The target is a Rieske domain-containing protein from Bacilli.

Target sequence: MSWQQVGRESDIAVRDMKSFVIQGEAITVYHLDEGWYATSDICTHQDCSLSEGDIEGEEIVCWCHGGAFDIKSGRATRMPCTVPVEAFQVQIRDGWIEVDLS

Starting nanobody binder, numbered sequentially along the chain: QVQLVESGGGLVRTGGSLRLSCAASGSVANIKLRKWYRQAPGLQREWIATINIDGIAVYASSVEGRFTGSRENEETVYLYLNNLEPEDTAVYYCEVRFWNGIDRYWGQGTQVTVSS

All structures here, and all effects on binding, are computed from predicted complexes rather than measured.

The first mutant is p.Asn52Val, in CDR2 of the binder. Asn52 rests against target Trp63 and hydrogen-bonds to the backbone of target Cys64. The substitution is predicted to diminish binding, so the starting design remains the template. The mutant cannot be placed reliably on the target. A branched, nonpolar side chain may be a poor match for the exposed backbone here.

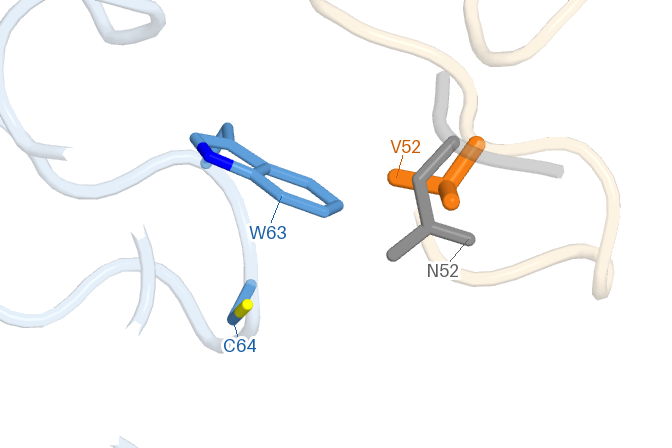
p.Asn52Val beside target Trp63 and Cys64, with the old side chain in gray, the new one in orange and target residues in blue. These views use one predicted model apiece and draw its polar contacts as dashes; the discussion ignores those that don't recur across predictions.

Also in CDR2, p.Tyr59Phe changes a residue whose backbone hydrogen-bonds to target Arg78. Predicted affinity falls, and Tyr59 stays. No dependable bound arrangement emerges. Phenylalanine has the same backbone and lacks only the hydroxyl, so the known contact does not explain the loss.

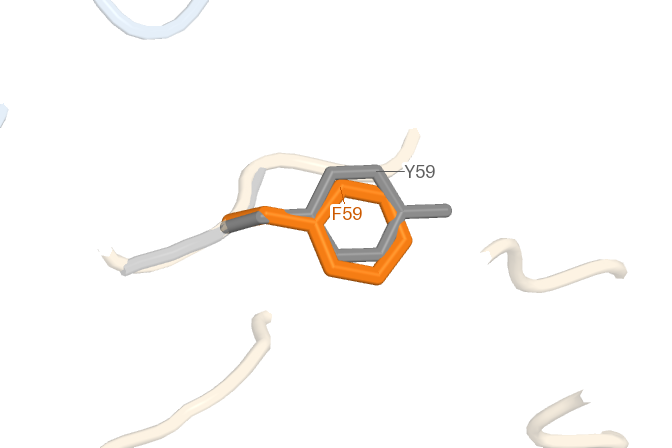
Close-up of p.Tyr59Phe, with no target residue near enough to draw.

p.Asn52Asp puts a carboxylate in place of the amide that contacts target Trp63 and the Cys64 backbone. The modelled interaction gets stronger, and this mutant becomes the template. Asp52 still lies against Trp63 but makes no hydrogen bond to Cys64, so added contacts cannot account for the gain. A small polar group with a negative charge may suit the local shape of CDR2.

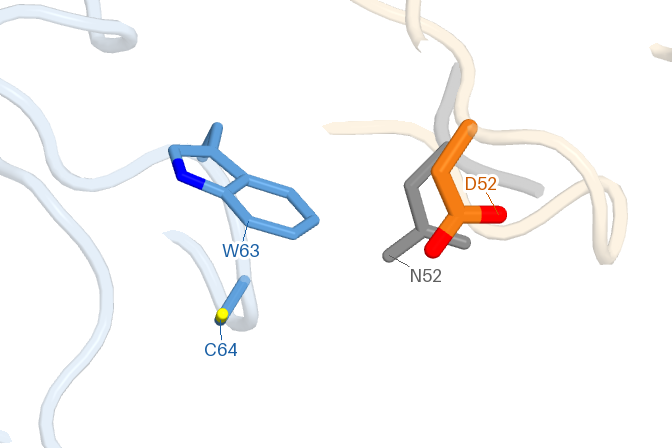
p.Asn52Asp with target Trp63 and Cys64.

In CDR3, p.Arg97Leu/p.Asn100Asp replaces an arginine that only grazes target Ser51 and Glu52, and an asparagine with no lasting target contact. The pair is predicted to be advantageous, and both substitutions enter the template. Leu97 packs against Glu52, Asp100 stays clear of the target, and binder Arg104 loses a salt bridge to target Asp16. Leucine may cover the carbon stem of the glutamate better than the flexible arginine does, though the credit cannot be divided between the two substitutions.

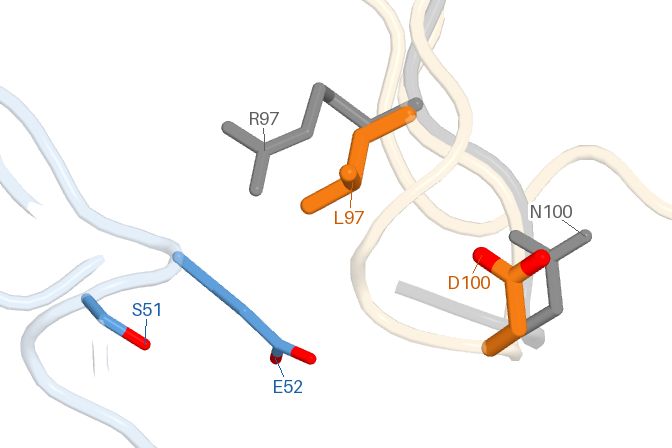
p.Arg97Leu/p.Asn100Asp with target Ser51 and Glu52.

p.Ile53Thr/p.Ile56Lys/p.Ala57Val/p.Asp103Thr alters three CDR2 residues and one in CDR3. Of the four, only Ile56 reaches the target, brushing Cys64. The combination is predicted to boost binding and is carried forward whole. Lys56 now hydrogen-bonds to the backbone of target Trp63 and Cys64, as a long side chain ending in an amine is well equipped to do. Thr53, Val57 and Thr103 make no stable contact, but they could act through loop shape or charge, so the gain belongs to the set.

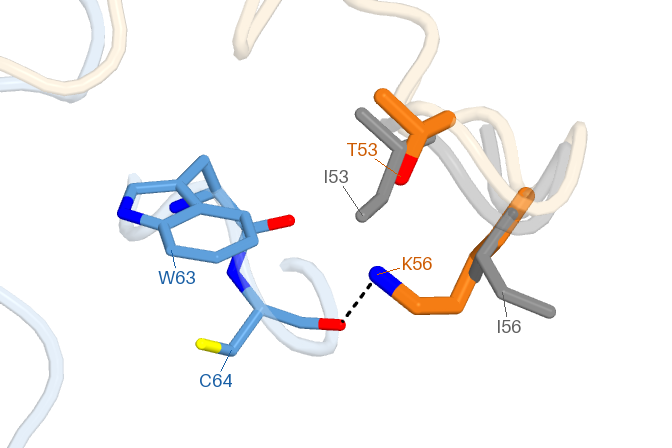
p.Ile56Lys and p.Ile53Thr with target Trp63 and Cys64.

p.Gly101Asn adds a side chain at a point where CDR3 just meets target Glu52. Predicted affinity falls sharply, and the template keeps its glycine. Asn101 packs against Glu52 and hydrogen-bonds to it, but binder Arg104 loses its hydrogen bond to the backbone of target Ser51. Glycine may allow a loop conformation that larger residues disturb, at a cost the new contact does not repay.

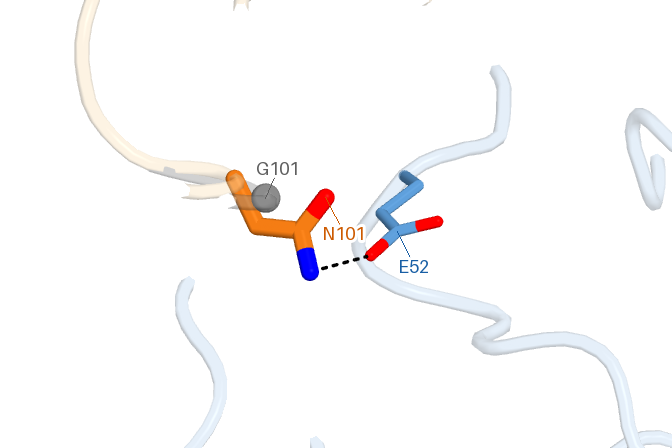
p.Gly101Asn with target Glu52.

p.Leu33Asp/p.Lys56Arg changes the CDR1 leucine that lies against target Trp63 and the lysine that bonds to the Trp63 and Cys64 backbone. It is expected to hurt binding badly and is discarded. The binder no longer has a well-defined position on the target. Putting a charge where leucine covers an aromatic ring is a plausible cause, although the bulkier tip of arginine may contribute.

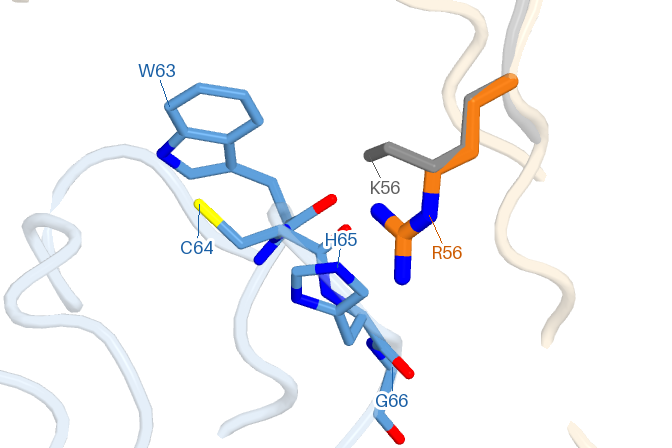
p.Lys56Arg overlaid on the template's pose, with target Trp63, Cys64, His65 and Gly66.

p.Lys32Tyr/p.Leu33Tyr/p.Lys35Arg/p.Lys56Tyr replaces four contacting residues. In CDR1, Lys32 forms a salt bridge with target Glu52 and packs against both it and Trp63, which Leu33 also touches. Lys35 lies along target Asp54, pairs with its charge and hydrogen-bonds to the backbone of Glu52 and Gly53. Lys56 bonds to the target backbone at Trp63 and Cys64. The modelled interaction gets much weaker, and the template stands. With no trustworthy complex to inspect, lost positive charge and crowding by three new rings are both possible reasons.

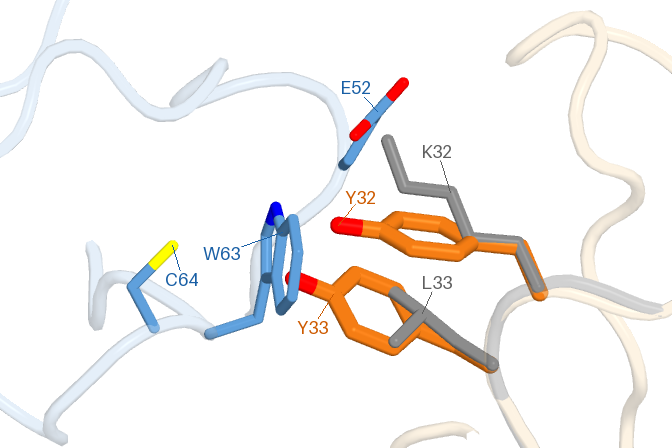
p.Lys32Tyr and p.Leu33Tyr overlaid on the template's pose, with target Glu52, Trp63 and Cys64.

p.Ile102Val shortens a CDR3 residue that has no consistent target contact. It is predicted to be tolerated, but brings no clear gain and is not adopted. Val102 also stays off the target, so the missing methyl group probably has little to do there.

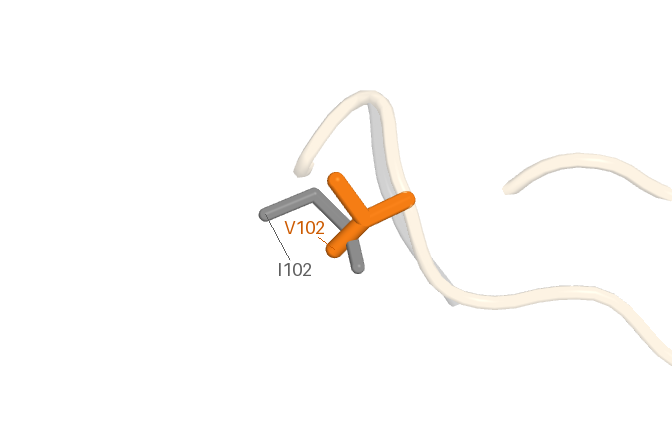
Close-up of p.Ile102Val, with no target residue within drawing range.

p.Asn30Leu/p.Arg34Met makes two CDR1 positions nonpolar, neither of which engages the target. Predicted affinity holds about level, and the template is unchanged. Leu30 and Met34 form no lasting contacts either. Position 34 lies between the contacting Leu33 and Lys35, a reminder that neighbours in sequence can point in different directions.

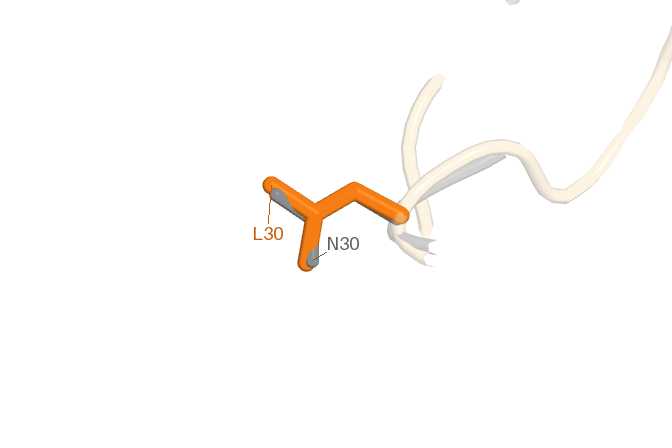
Close-up of p.Asn30Leu, with no target residue nearby to show.

p.Asp52Asn restores the original residue at a position where the template's aspartate only skims target Trp63. The reversion is predicted to be damaging, so Asp52 is retained. Asn52 packs against Trp63 and hydrogen-bonds to the backbone of Trp63 and Cys64, while binder Lys56 loses its bonds to the same residues. The two side chains appear to compete for this backbone, and aspartate might instead help position the lysine. That cannot be the whole explanation, since aspartate is also favored when position 56 is isoleucine.

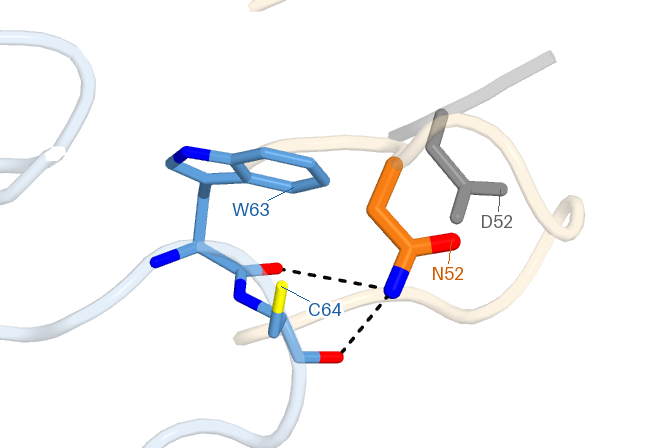
p.Asp52Asn with target Trp63 and Cys64.

p.Lys32Trp/p.Lys35Tyr/p.Asp52Gly/p.Val58Gln removes the lysines paired with target Glu52 and Asp54, the aspartate at the edge of Trp63, and a CDR2 valine that sits against target Trp63 and Gly66. The mutant is predicted to diminish binding greatly and is dropped. Its placement on the target is uncertain. Aromatic rings cannot reproduce the salt bridges to this acidic patch, which is a likely factor, but no single substitution can be blamed.

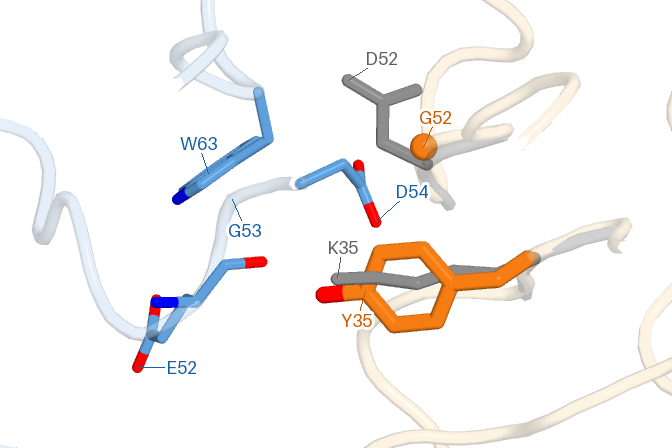
p.Lys35Tyr and p.Asp52Gly overlaid on the template's pose, with target Glu52, Gly53, Asp54 and Trp63.

p.Asn30Leu/p.Lys56Gln combines a change at the noncontacting Asn30 with replacement of the lysine bonded to the target's Trp63 and Cys64 backbone. The modelled interaction is about as strong as before, and the template stays. Neither Leu30 nor Gln56 holds a contact with the target. The Lys56 hydrogen bonds therefore seem dispensable, which cautions against crediting them for the gain seen when that lysine was introduced.

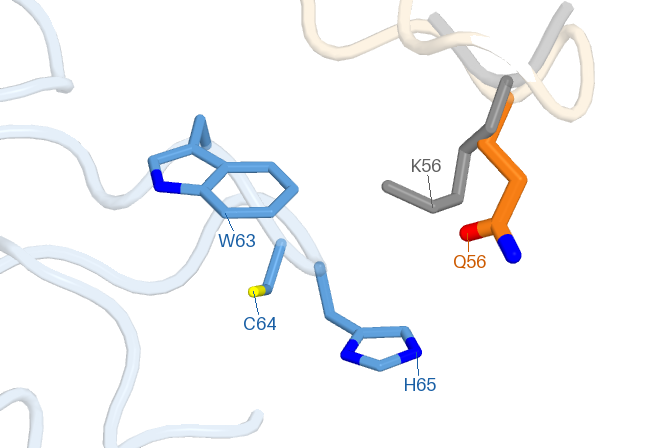
p.Lys56Gln with target Trp63, Cys64 and His65.

p.Thr50Asp/p.Lys56Ile/p.Val58Pro/p.Gly101Leu spans CDR2 and CDR3. Thr50 hydrogen-bonds to target Asp54, Lys56 bonds to the Trp63 and Cys64 backbone, Val58 packs against Trp63 and Gly66, and Gly101 lightly touches Glu52. Predicted affinity falls steeply, and none of the four is kept. The prediction yields no convincing complex. Asp50 would face a like charge on target Asp54, proline could distort the CDR2 strand, and leucine could strain CDR3, but these effects cannot be separated.

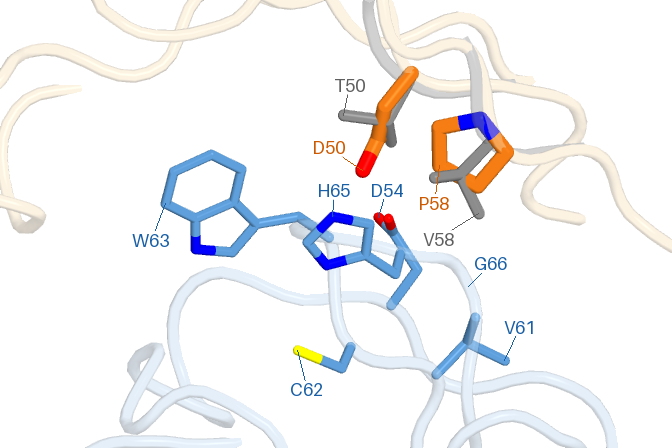
p.Val58Pro and p.Thr50Asp overlaid on the template's pose, with target Asp54, Val61, Cys62, Trp63, His65 and Gly66.

p.Trp99Leu removes a large CDR3 ring that makes no sustained target contact. It is expected to have little effect on binding, and Trp99 remains in the template. Leu99 does not engage the target either, suggesting that the tryptophan is no anchor despite its size.

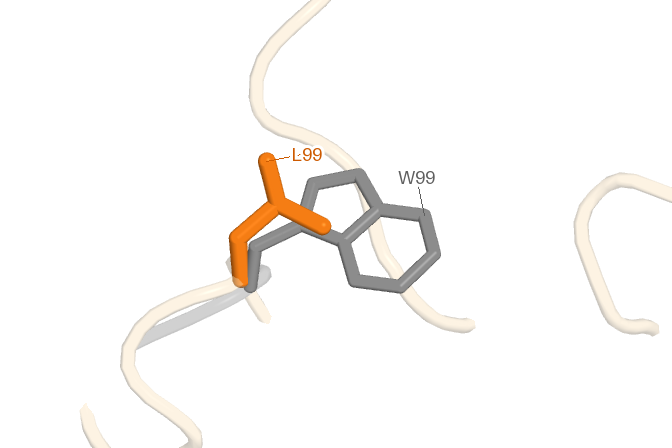
Close-up of p.Trp99Leu, with no target residue close enough to appear.

p.Tyr59Trp/p.Gly101Val enlarges two residues that have only glancing contacts in the template, with target Arg78 and Glu52 respectively. It is expected to hurt binding and is set aside. The Trp59 backbone hydrogen-bonds to Arg78, while Val101 has no stable contact. Elsewhere, the binder's framework Tyr37 loses its hydrogen bond to target Asp54, and Arg104 loses its bond to the Ser51 backbone. That Arg104 loss also accompanies Asn101, which fits a role for glycine in shaping CDR3, although Trp59 may share responsibility.

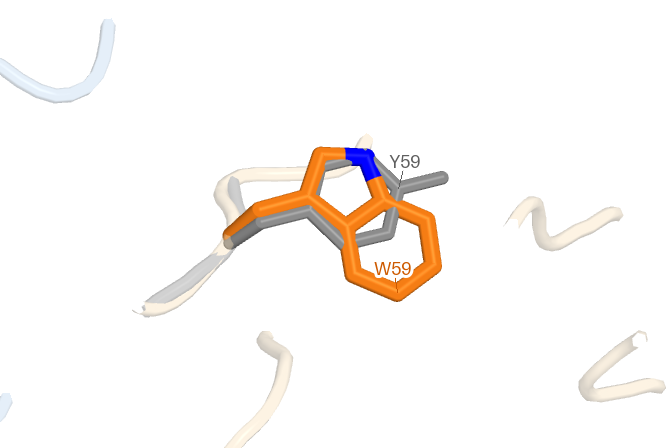
Close-up of p.Tyr59Trp, with no target residue near enough to include.

p.Val28Thr exchanges a methyl for a hydroxyl at a CDR1 position without a regular target contact. The substitution is predicted to be neutral and is not carried forward. Thr28 has nearly the same shape as valine and likewise finds no partner on the target.

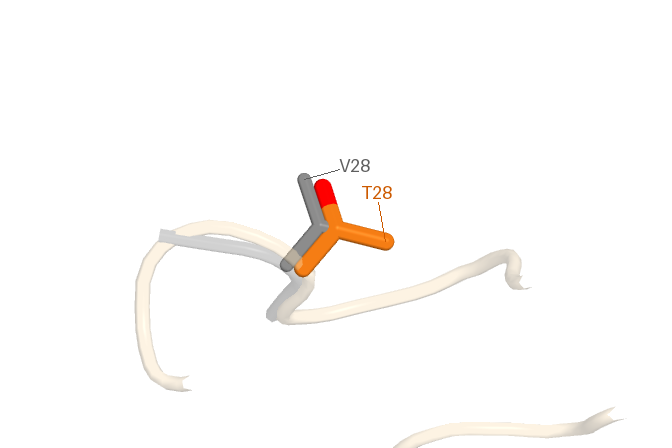
Close-up of p.Val28Thr, with no target residue in range.

p.Asn30Leu now appears alone, again replacing an asparagine that stays clear of the target. Predicted affinity scarcely moves, and the template keeps Asn30. Leu30 makes no lasting contact. This supports reading the two earlier mutants containing Leu30 as tolerance of Met34 and Gln56, rather than as gains and losses that cancel.

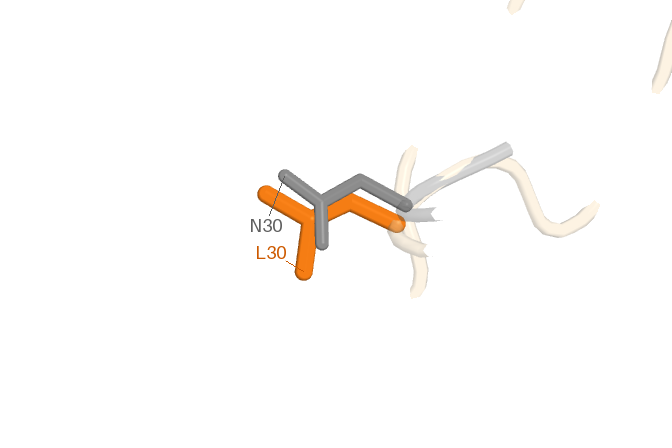
Close-up of p.Asn30Leu, with no target residue close enough to draw.

p.Lys32Arg/p.Lys35Val/p.Tyr59Leu/p.Leu97Ile changes the lysines that form salt bridges with target Glu52 and Asp54, the tyrosine that brushes Arg78, and the leucine lying against Glu52. It is predicted to be highly damaging, and the template is retained. No reliable binding geometry is found. Arg32 keeps the charge and Ile97 the nonpolar character, whereas Val35 can supply neither the salt bridge nor the side-chain hydrogen bonds of lysine. Val35 is thus a reasonable suspect, though it is never tested alone.

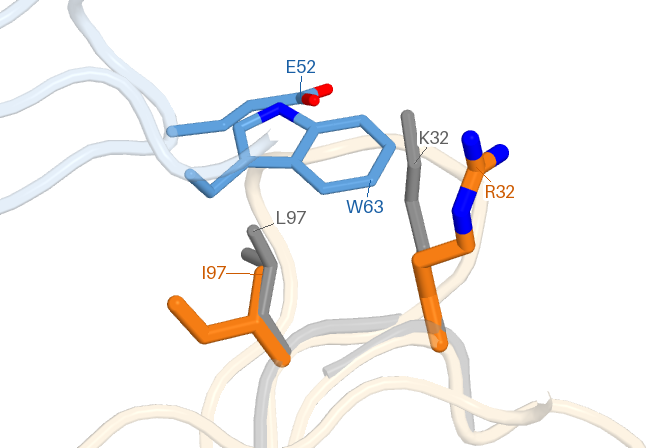
p.Lys32Arg and p.Leu97Ile overlaid on the template's pose, with target Glu52 and Trp63.

The best design is the template established by the fifth mutant, which differs from the start by p.Asn52Asp/p.Ile53Thr/p.Ile56Lys/p.Ala57Val/p.Arg97Leu/p.Asn100Asp/p.Asp103Thr. Its predicted binding is far stronger than that of the starting design, and its modelled interface carries moderate confidence.

Final sequence: QVQLVESGGGLVRTGGSLRLSCAASGSVANIKLRKWYRQAPGLQREWIATIDTDGKVVYASSVEGRFTGSRENEETVYLYLNNLEPEDTAVYYCEVLFWDGITRYWGQGTQVTVSS

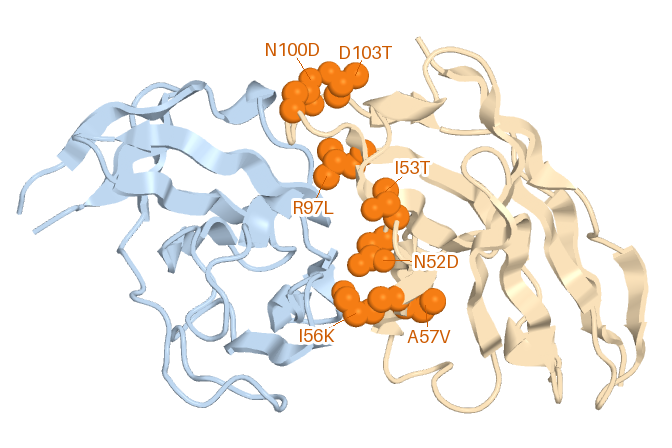
The whole final complex, with the target in pale blue, the binder in pale orange and side chains that differ from the start as orange spheres.

The predictions favor a binder that meets the target's acidic Glu52 and Asp54 with positive charges and hydrogen-bond donors. Binder Lys32 and Lys35 supply the salt bridges, Tyr37, Trp47 and Thr50 hydrogen-bond to Asp54, and Leu97 packs against Glu52. At target Trp63, the favored partners are the nonpolar Leu33 and Val58 and the carbon chain of Lys32. The framework also takes part: Trp47 lies against target Glu56 and Val61, Ser61 bonds to Glu56, and Gln44 contacts Arg15 and Asp33. These roles rest mainly on modelled contacts, since none of these positions is varied alone.

The single substitutions give firmer guidance. Binder position 52 favors aspartate over asparagine, and asparagine over valine. Position 59 favors tyrosine over phenylalanine, and position 101 favors glycine, possibly because it lets Arg104 reach the backbone of target Ser51. Position 56 accepts lysine or glutamine, and positions 28, 30, 34, 99 and 102 tolerate the changes tried without predicted benefit. The predictions argue against combinations that replace the CDR1 lysines or put an acidic residue opposite target Trp63 at position 33 or Asp54 at position 50, and against adding a hydrogen bond at the expense of existing ones.